# Fitting a minibinder to the hydrophobic and charged surfaces of SigI

This site on the RNA polymerase sigma factor SigI, from Eubacteriales, poses a mixed chemical problem. A binder must cover aromatic and aliphatic side chains while accommodating arginines on one side and glutamates on another.

Target sequence: MIPGEEINLGNLNSLIERHMPFLIRTVSNFTGRYISVENDEEFSIGLLAFAEAVKRYEPDRGNFLSFAKLVMESRLKNYVEKKNAHMKEESLEALQETGIDFSQREDEENEETEKLHEEIIKYREELLLFDLTLEKLADTSPKHRDTRRTAVQTAETASRDPETVEETYRKRKLPVRKVARLGKVTEKVVKNSKTFILAVMIIFVREFTGLRYWIKGTR

Starting minibinder, 89 residues: SDEVVDAYEQAQEDYLNGRISYDEYKERQERAIERADVDHLRDLSILSFIGFVRYLGQPDPDPEELRRAIRRAIENERLIPERRRELER

Computed backbone of the complex, before any changes:
Amino acid sequence: MIPGEEINLGNLNSLIERHMPFLIRTVSNFTGRYISVENDEEFSIGLLAFAEAVKRYEPDRGNFLSFAKLVMESRLKNYVEKKNAHMKEESLEALQETGIDFSQREDEENEETEKLHEEIIKYREELLLFDLTLEKLADTSPKHRDTRRTAVQTAETASRDPETVEETYRKRKLPVRKVARLGKVTEKVVKNSKTFILAVMIIFVREFTGLRYWIKGTR
Amino acid sequence: SDEVVDAYEQAQEDYLNGRISYDEYKERQERAIERADVDHLRDLSILSFIGFVRYLGQPDPDPEELRRAIRRAIENERLIPERRRELER
């Protein structure tokens, strides 16, 4: 029990405000990704679980934050299991349509190829946070050499600015003006390649080392 | 000019649109990599990534052709850095 603080629904807003770093850390550790307080489904699940923990907490259950973490992790696990069942159905159908058969091919792949496959799966999942698919990325890929080079470099530069990354994930949108300033290009250049820049920026933000090496050709 | 980069990209377009065989696609891209200088290799790396994304993003593809195209793209991801190392010697 936390001295000097009552754990009840009457104090819920105060408890959330005071423990915001704990909420963010707990959800981020569970998901393995950056968490924006706004427009984040997993954070919303975690927040609801925290409120449930406040309602259910009794002083003889030990430390409140330890109890709350347990409840949050349980609810996040249930959410992820339900989400994965949905995505597994859609993902399996999409893979069957593309003809990729990971279960039956006798490939002589090395460890680097296996790592790249894992990164591609995670990359597709991360793109979905922004309502993007590989098909959309392919459709928006710049057609001119110089445009492609500029877009990749702009994405890498933007990925190094924590404020820009935080805003991008929070709003689920690329902040065109900030990205243009960082990349030393016009806003029109960024807008014309917005989807491609966002998709490549994710590669650098998530440190997908195989995909990063692929798109740059160097470390 | 930029014949190497254009040839590499054109091979992707021709293969994706069914205009050339896999063997022609493989040969044209490997030849472009062999002719590339350091500046070309940067562009080829980006094109290799884009090509991979396009192959995976195709609606209703022929399963065997798509699998081959994905392998080609992965092999290019290996070959381009190898070519860069050769040029640095």

All structures and outcomes here come from prediction, not measurement.

Initially, the binder's helix 3 lays F49, I50, F52 and V53 against the hydrophobic surface, while D39 and D43 pair with target arginines. Helix 4 passes target T113, Y213 and W214. Mutations are always in the binder, and each mutant is compared with the reference, the best design so far.

## The arginine edge and the aromatic patch

D39N+E77D is expected to hurt badly. D39 forms a salt bridge with target R149, which neutral asparagine cannot keep, and E77 rests on target Y213 and W214, which the shorter aspartate may struggle to reach. The mutant cannot be placed reliably, so either explanation is tentative.

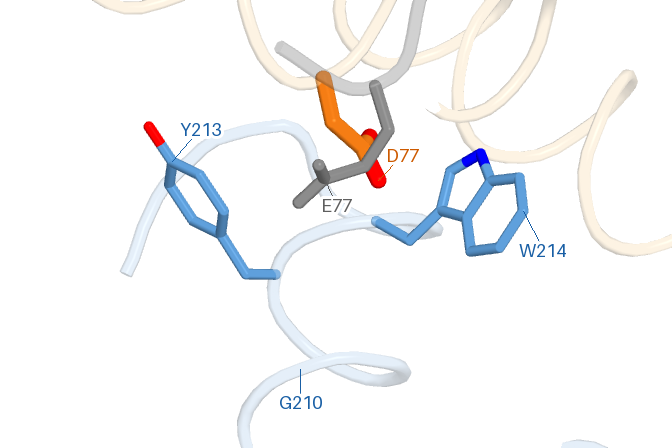
E77D beside target Y213 and W214, with the old side chain gray, the new one orange and target residues blue. Dashes in these pictures mark polar contacts in a single prediction; a bond that most other predictions lack is treated as absent in the text.

E9L+F49Y is also expected to hurt greatly. E9 only grazes target R148, whereas F49 nestles against target I203 and I215. Tyrosine would bring a hydroxyl among hydrocarbon side chains that cannot hydrogen-bond to it. That is a plausible cost, although there is no dependable structure to check.

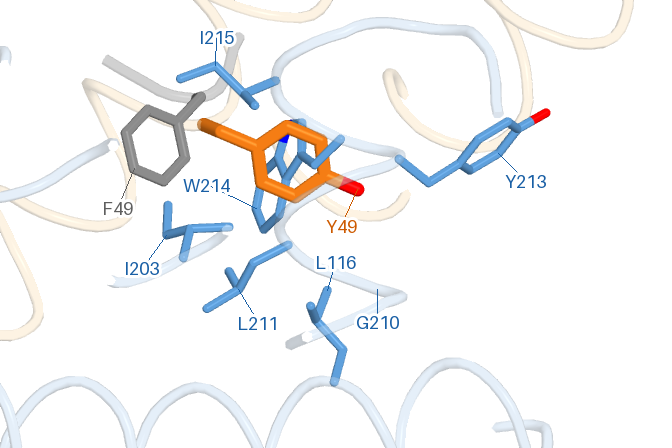
F49Y among target I203, L211, W214 and I215.

P81W is expected to help and becomes the reference. In helix 4, proline's contact with target Y213 gives way to a light touch of tryptophan on target R219. The binder shifts, and I74 gains target L116. The benefit may come from this repositioning, or from removing a residue that disrupts helical hydrogen bonding.

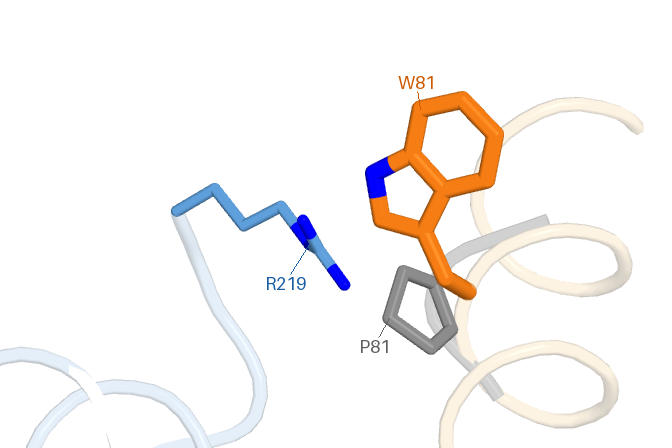
P81W near target R219.

With E9R+F49Y+R78K, the change is expected to hurt severely, and no trustworthy pose emerges. In the reference, E9 now forms a salt bridge with target R148, which arginine would repel, while R78 only brushes target E112. F49 still meets target I203 and I215. Two poor mutants share F49Y, which casts suspicion on the hydroxyl without isolating it.

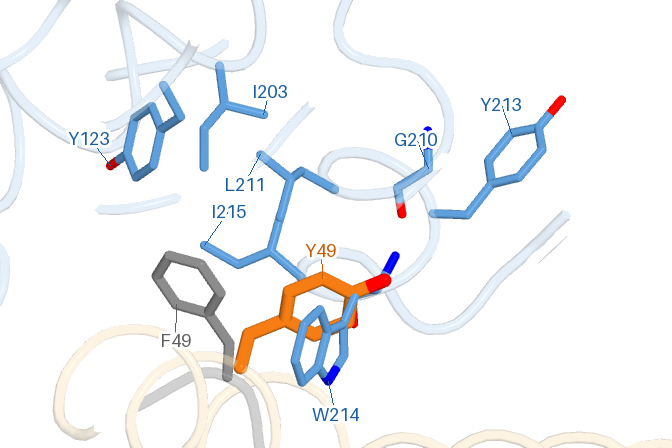
F49Y with target Y123, I203, L211 and I215.

R71E+E77V, both in helix 4, is expected to help and is carried forward. Position 71 gives up its salt bridge to target E109 and has no stable partner. E77 had been close to target E112, acid beside acid, whereas valine lies against target W214. F49 also gains target W214, and W81 reaches target Y213. Exchanging repulsion for hydrophobic contact plausibly outweighs the lost bridge.

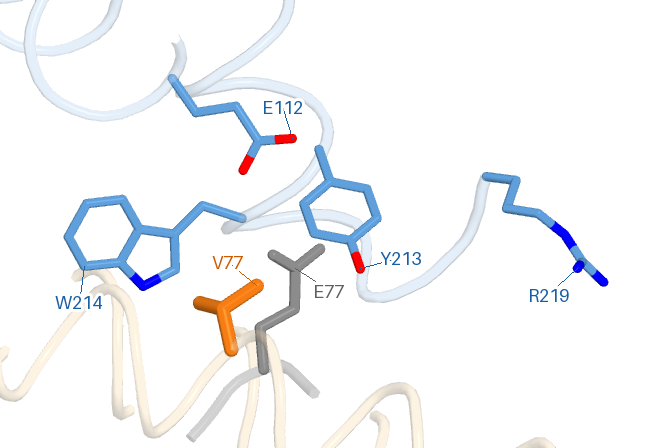
E77V near target E112, Y213 and W214.

## Along helix 3 and at the chain ends

V5L+D39E+S45A is expected to hurt. Leucine makes firmer contact with target R145 than valine did, but E39 bridges only to target R149, where D39 engaged both arginines. Alanine lacks the hydroxyl through which S45 bonds to the backbone of target I215. The binder also moves, separating E9 from target R148, so several polar losses could contribute.

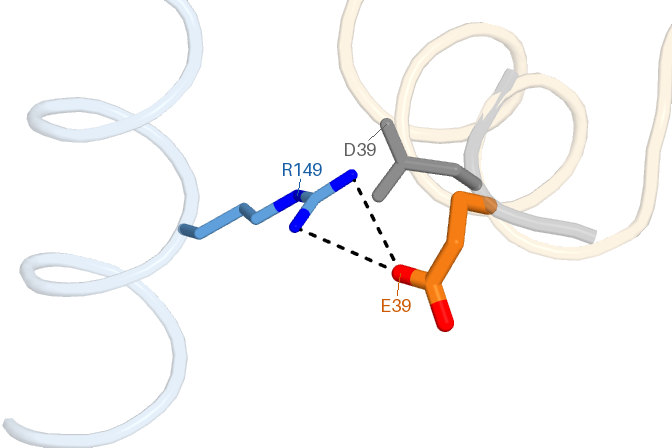
D39E beside target R149.

S1D+R84N is expected to make little difference, and the reference stays. S1's faint contact with target R145 disappears, while position 84 goes from skimming target G217 to skimming target G217 and T218. Such marginal contacts probably leave little to lose.

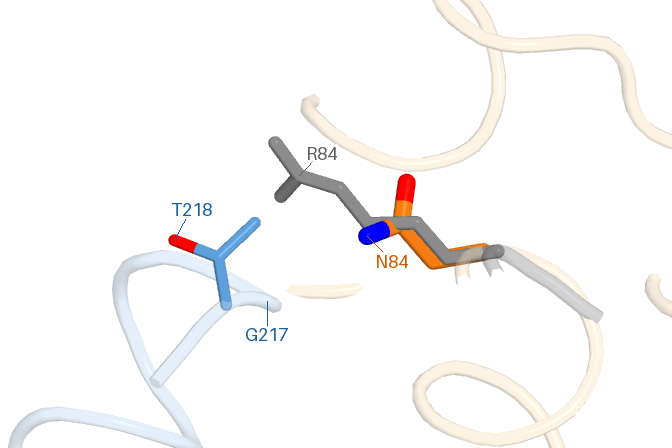
R84N near target G217 and T218.

On its own, S45A is expected to hurt. The hydrogen bond to the backbone of target I215 vanishes, leaving only glancing contact with target W214 and I215. This single mutation suggests that the serine hydroxyl is useful in the current pose.

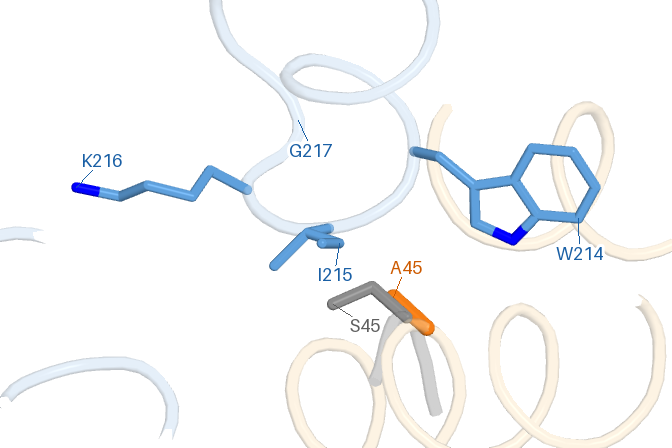
S45A alongside target W214, I215 and K216.

D39E+S45A+G57A is expected to help, and all three mutations enter the reference. Position 39 loses its salt bridges and position 45 its hydrogen bond, but A57 settles against target E135, which glycine hardly reached. As the binder shifts, I70 and I74 gain target T113 and E112, and R42 escapes the like charge of target R149.

Alanine adds a methyl group and favors a helix more than glycine does. G57A is therefore a tempting explanation, given that its companions fared poorly with V5L, but it is never tested alone. A mutation that is costly by itself can still belong to a favorable combination.

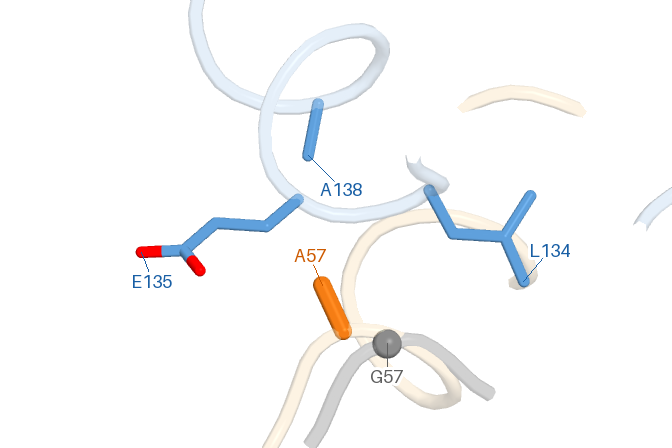
G57A near target L134, E135 and A138.

## The helical faces and an outer loop

R19W+R54F+I70T is expected to hurt considerably. Loop position 19 has no lasting target contact either way, and position 54 keeps target A138. I70 spans target T113 and H117, but the smaller, more polar threonine retains only the histidine. Thinner packing may matter, as may swapping two charged side chains for aromatic ones; the contacts alone hardly explain so large a drop.

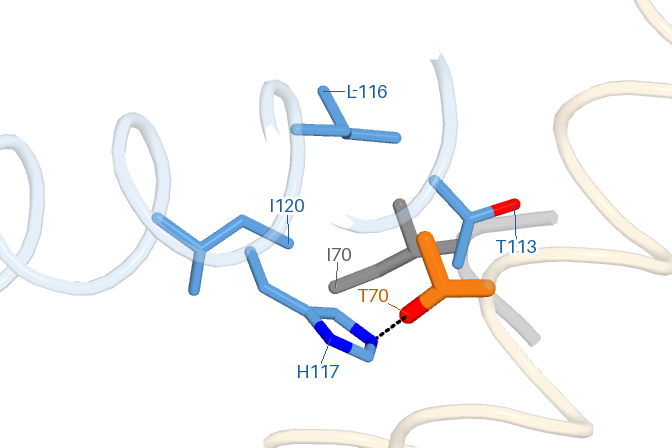
I70T facing target T113, L116, H117 and I120.

S21A is expected to be roughly neutral and is not kept. Neither side chain at this loop position engages the target. The pose drifts and sheds some packing, including F49 against target Y123, without a clear penalty.

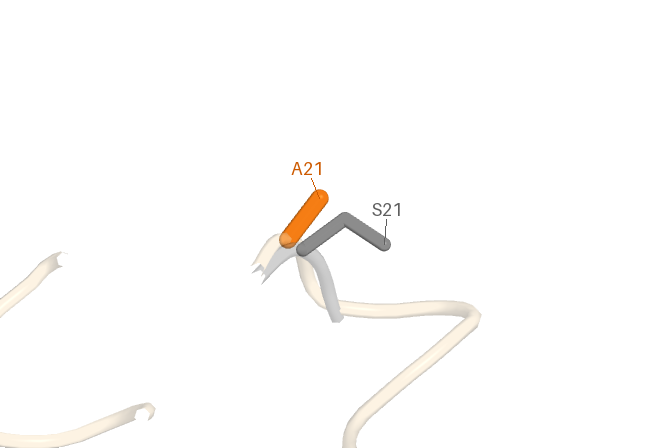
S21A, with no target residue close enough to be drawn.

R42I+I46Y is expected to hurt substantially. Position 42 moves from loose contacts around target V152 to resting on target R149. I46 sits against target R148 and V152; tyrosine keeps the arginine, reaches target F196 and bonds to the backbone of target P142. Despite further gains by D43 and L56, both L47 and I50 lose target R148, and F49 loses target Y123. The bulky ring may lever helix 3 out of a better overall fit.

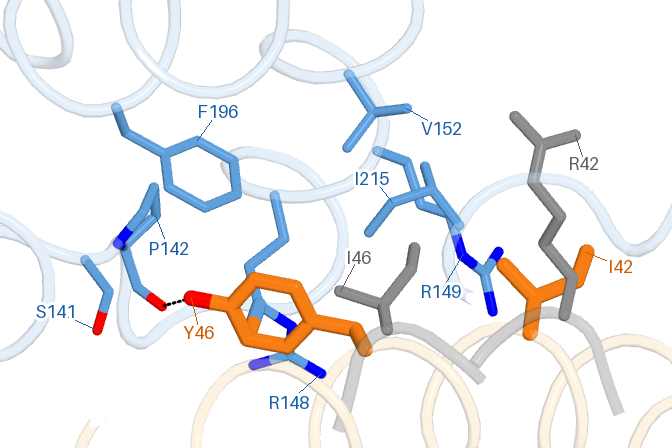
R42I+I46Y among target P142, R148, R149, V152 and F196.

## The rim of the interface

Y15L+R84E is expected to help, giving a new reference. Neither position holds a steady target contact before or after, so direct contacts do not explain the result. In the adjusted pose, D43 trades salt bridges with target R145 and R149 for one with target R148. L66 gains target H117, while I74 leaves target T113.

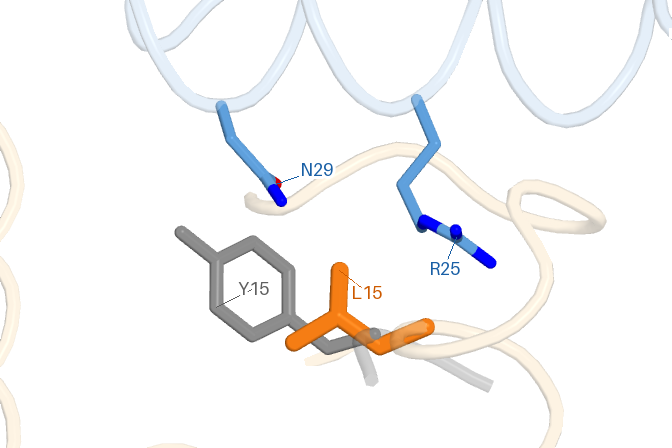
Y15L with target R25 and N29.

Q10R+P59F+E71D is likewise expected to help and is retained. Position 10 remains away from the target. At the end of helix 3, phenylalanine reaches target I24, where proline had no steady partner. The shorter acid at position 71 keeps its contact with target T113 and adds a hydrogen bond to it. Either gain could offset the apparent costs of the accompanying shift: R42 approaches the positive charge of target R219, and R85 loses its bond to the backbone of target G217.

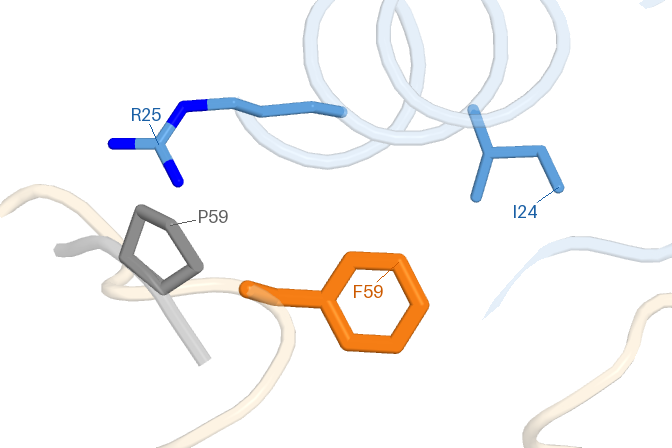
P59F beside target I24 and R25.

## In and around the hydrophobic center

R68E+V77F is expected neither to help nor to hurt appreciably, so the reference stands. Position 68 swaps a hydrogen bond with the backbone of target G32 for one with target S74. Phenylalanine keeps valine's contacts with target Y213 and W214 and adds target L116. Elsewhere, contacts grow around target R145, but L47 loses target R148 and F49 loses target L211. The gains and losses appear to cancel.

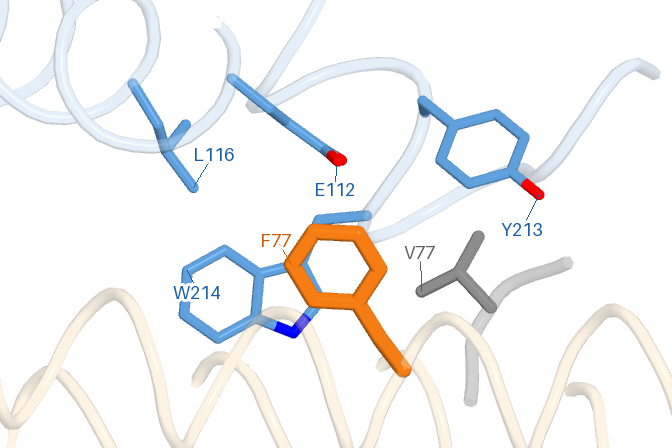
V77F among target L116, Y213 and W214.

E39R+F49I+A57V is expected to hurt sharply, and the mutant has no reliable placement. E39 lies at the fringe of target R145 and R149, where arginine would add like charge. F49 fills a pocket of target Y123, I203, L211, W214 and I215, which isoleucine may underfill. A57 fits against target L134 and E135, where branched valine could crowd the surface or strain the helix. Any of these could be responsible.

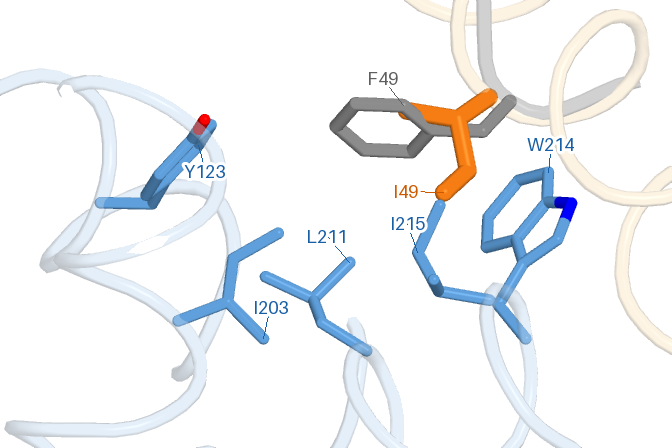
F49I surrounded by target Y123, I203, L211, W214 and I215.

## The whole interface

The best design is the reference produced by Q10R+P59F+E71D. Relative to the start it carries Q10R+Y15L+D39E+S45A+G57A+P59F+R71D+E77V+P81W+R84E, a combination expected to help greatly, and its interface is predicted with confidence.

Final sequence: SDEVVDAYERAQEDLLNGRISYDEYKERQERAIERADVEHLRDLAILSFIGFVRYLAQFDPDPEELRRAIDRAIENVRLIWERERELER

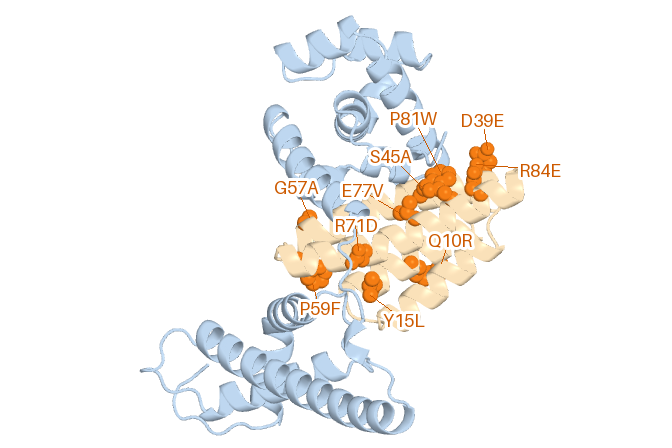
The final complex, with the target pale blue, the binder pale orange and side chains that differ from the start as orange spheres.

The predictions favor a hydrophobic face on helix 3: phenylalanine at 49 in the pocket around target I203 and I215, supported by I46, I50, F52 and V53. Small A57 and aromatic F59 extend that face. On helix 4, they favor nonpolar I70 and I74 near target L116, with V77 and W81 around target Y213 and W214; phenylalanine also appears tolerable at 77.

Around this center, the favored design pairs D43 with target R148, R67 with target E114 and R78 with target E112, while D71 hydrogen-bonds to target T113. The predictions disfavor mutants with tyrosine or isoleucine at 49, tyrosine at 46, threonine at 70 or no acid at 39, although each of these warnings comes from combined mutations. They also disfavor removing the S45 hydroxyl without compensating changes.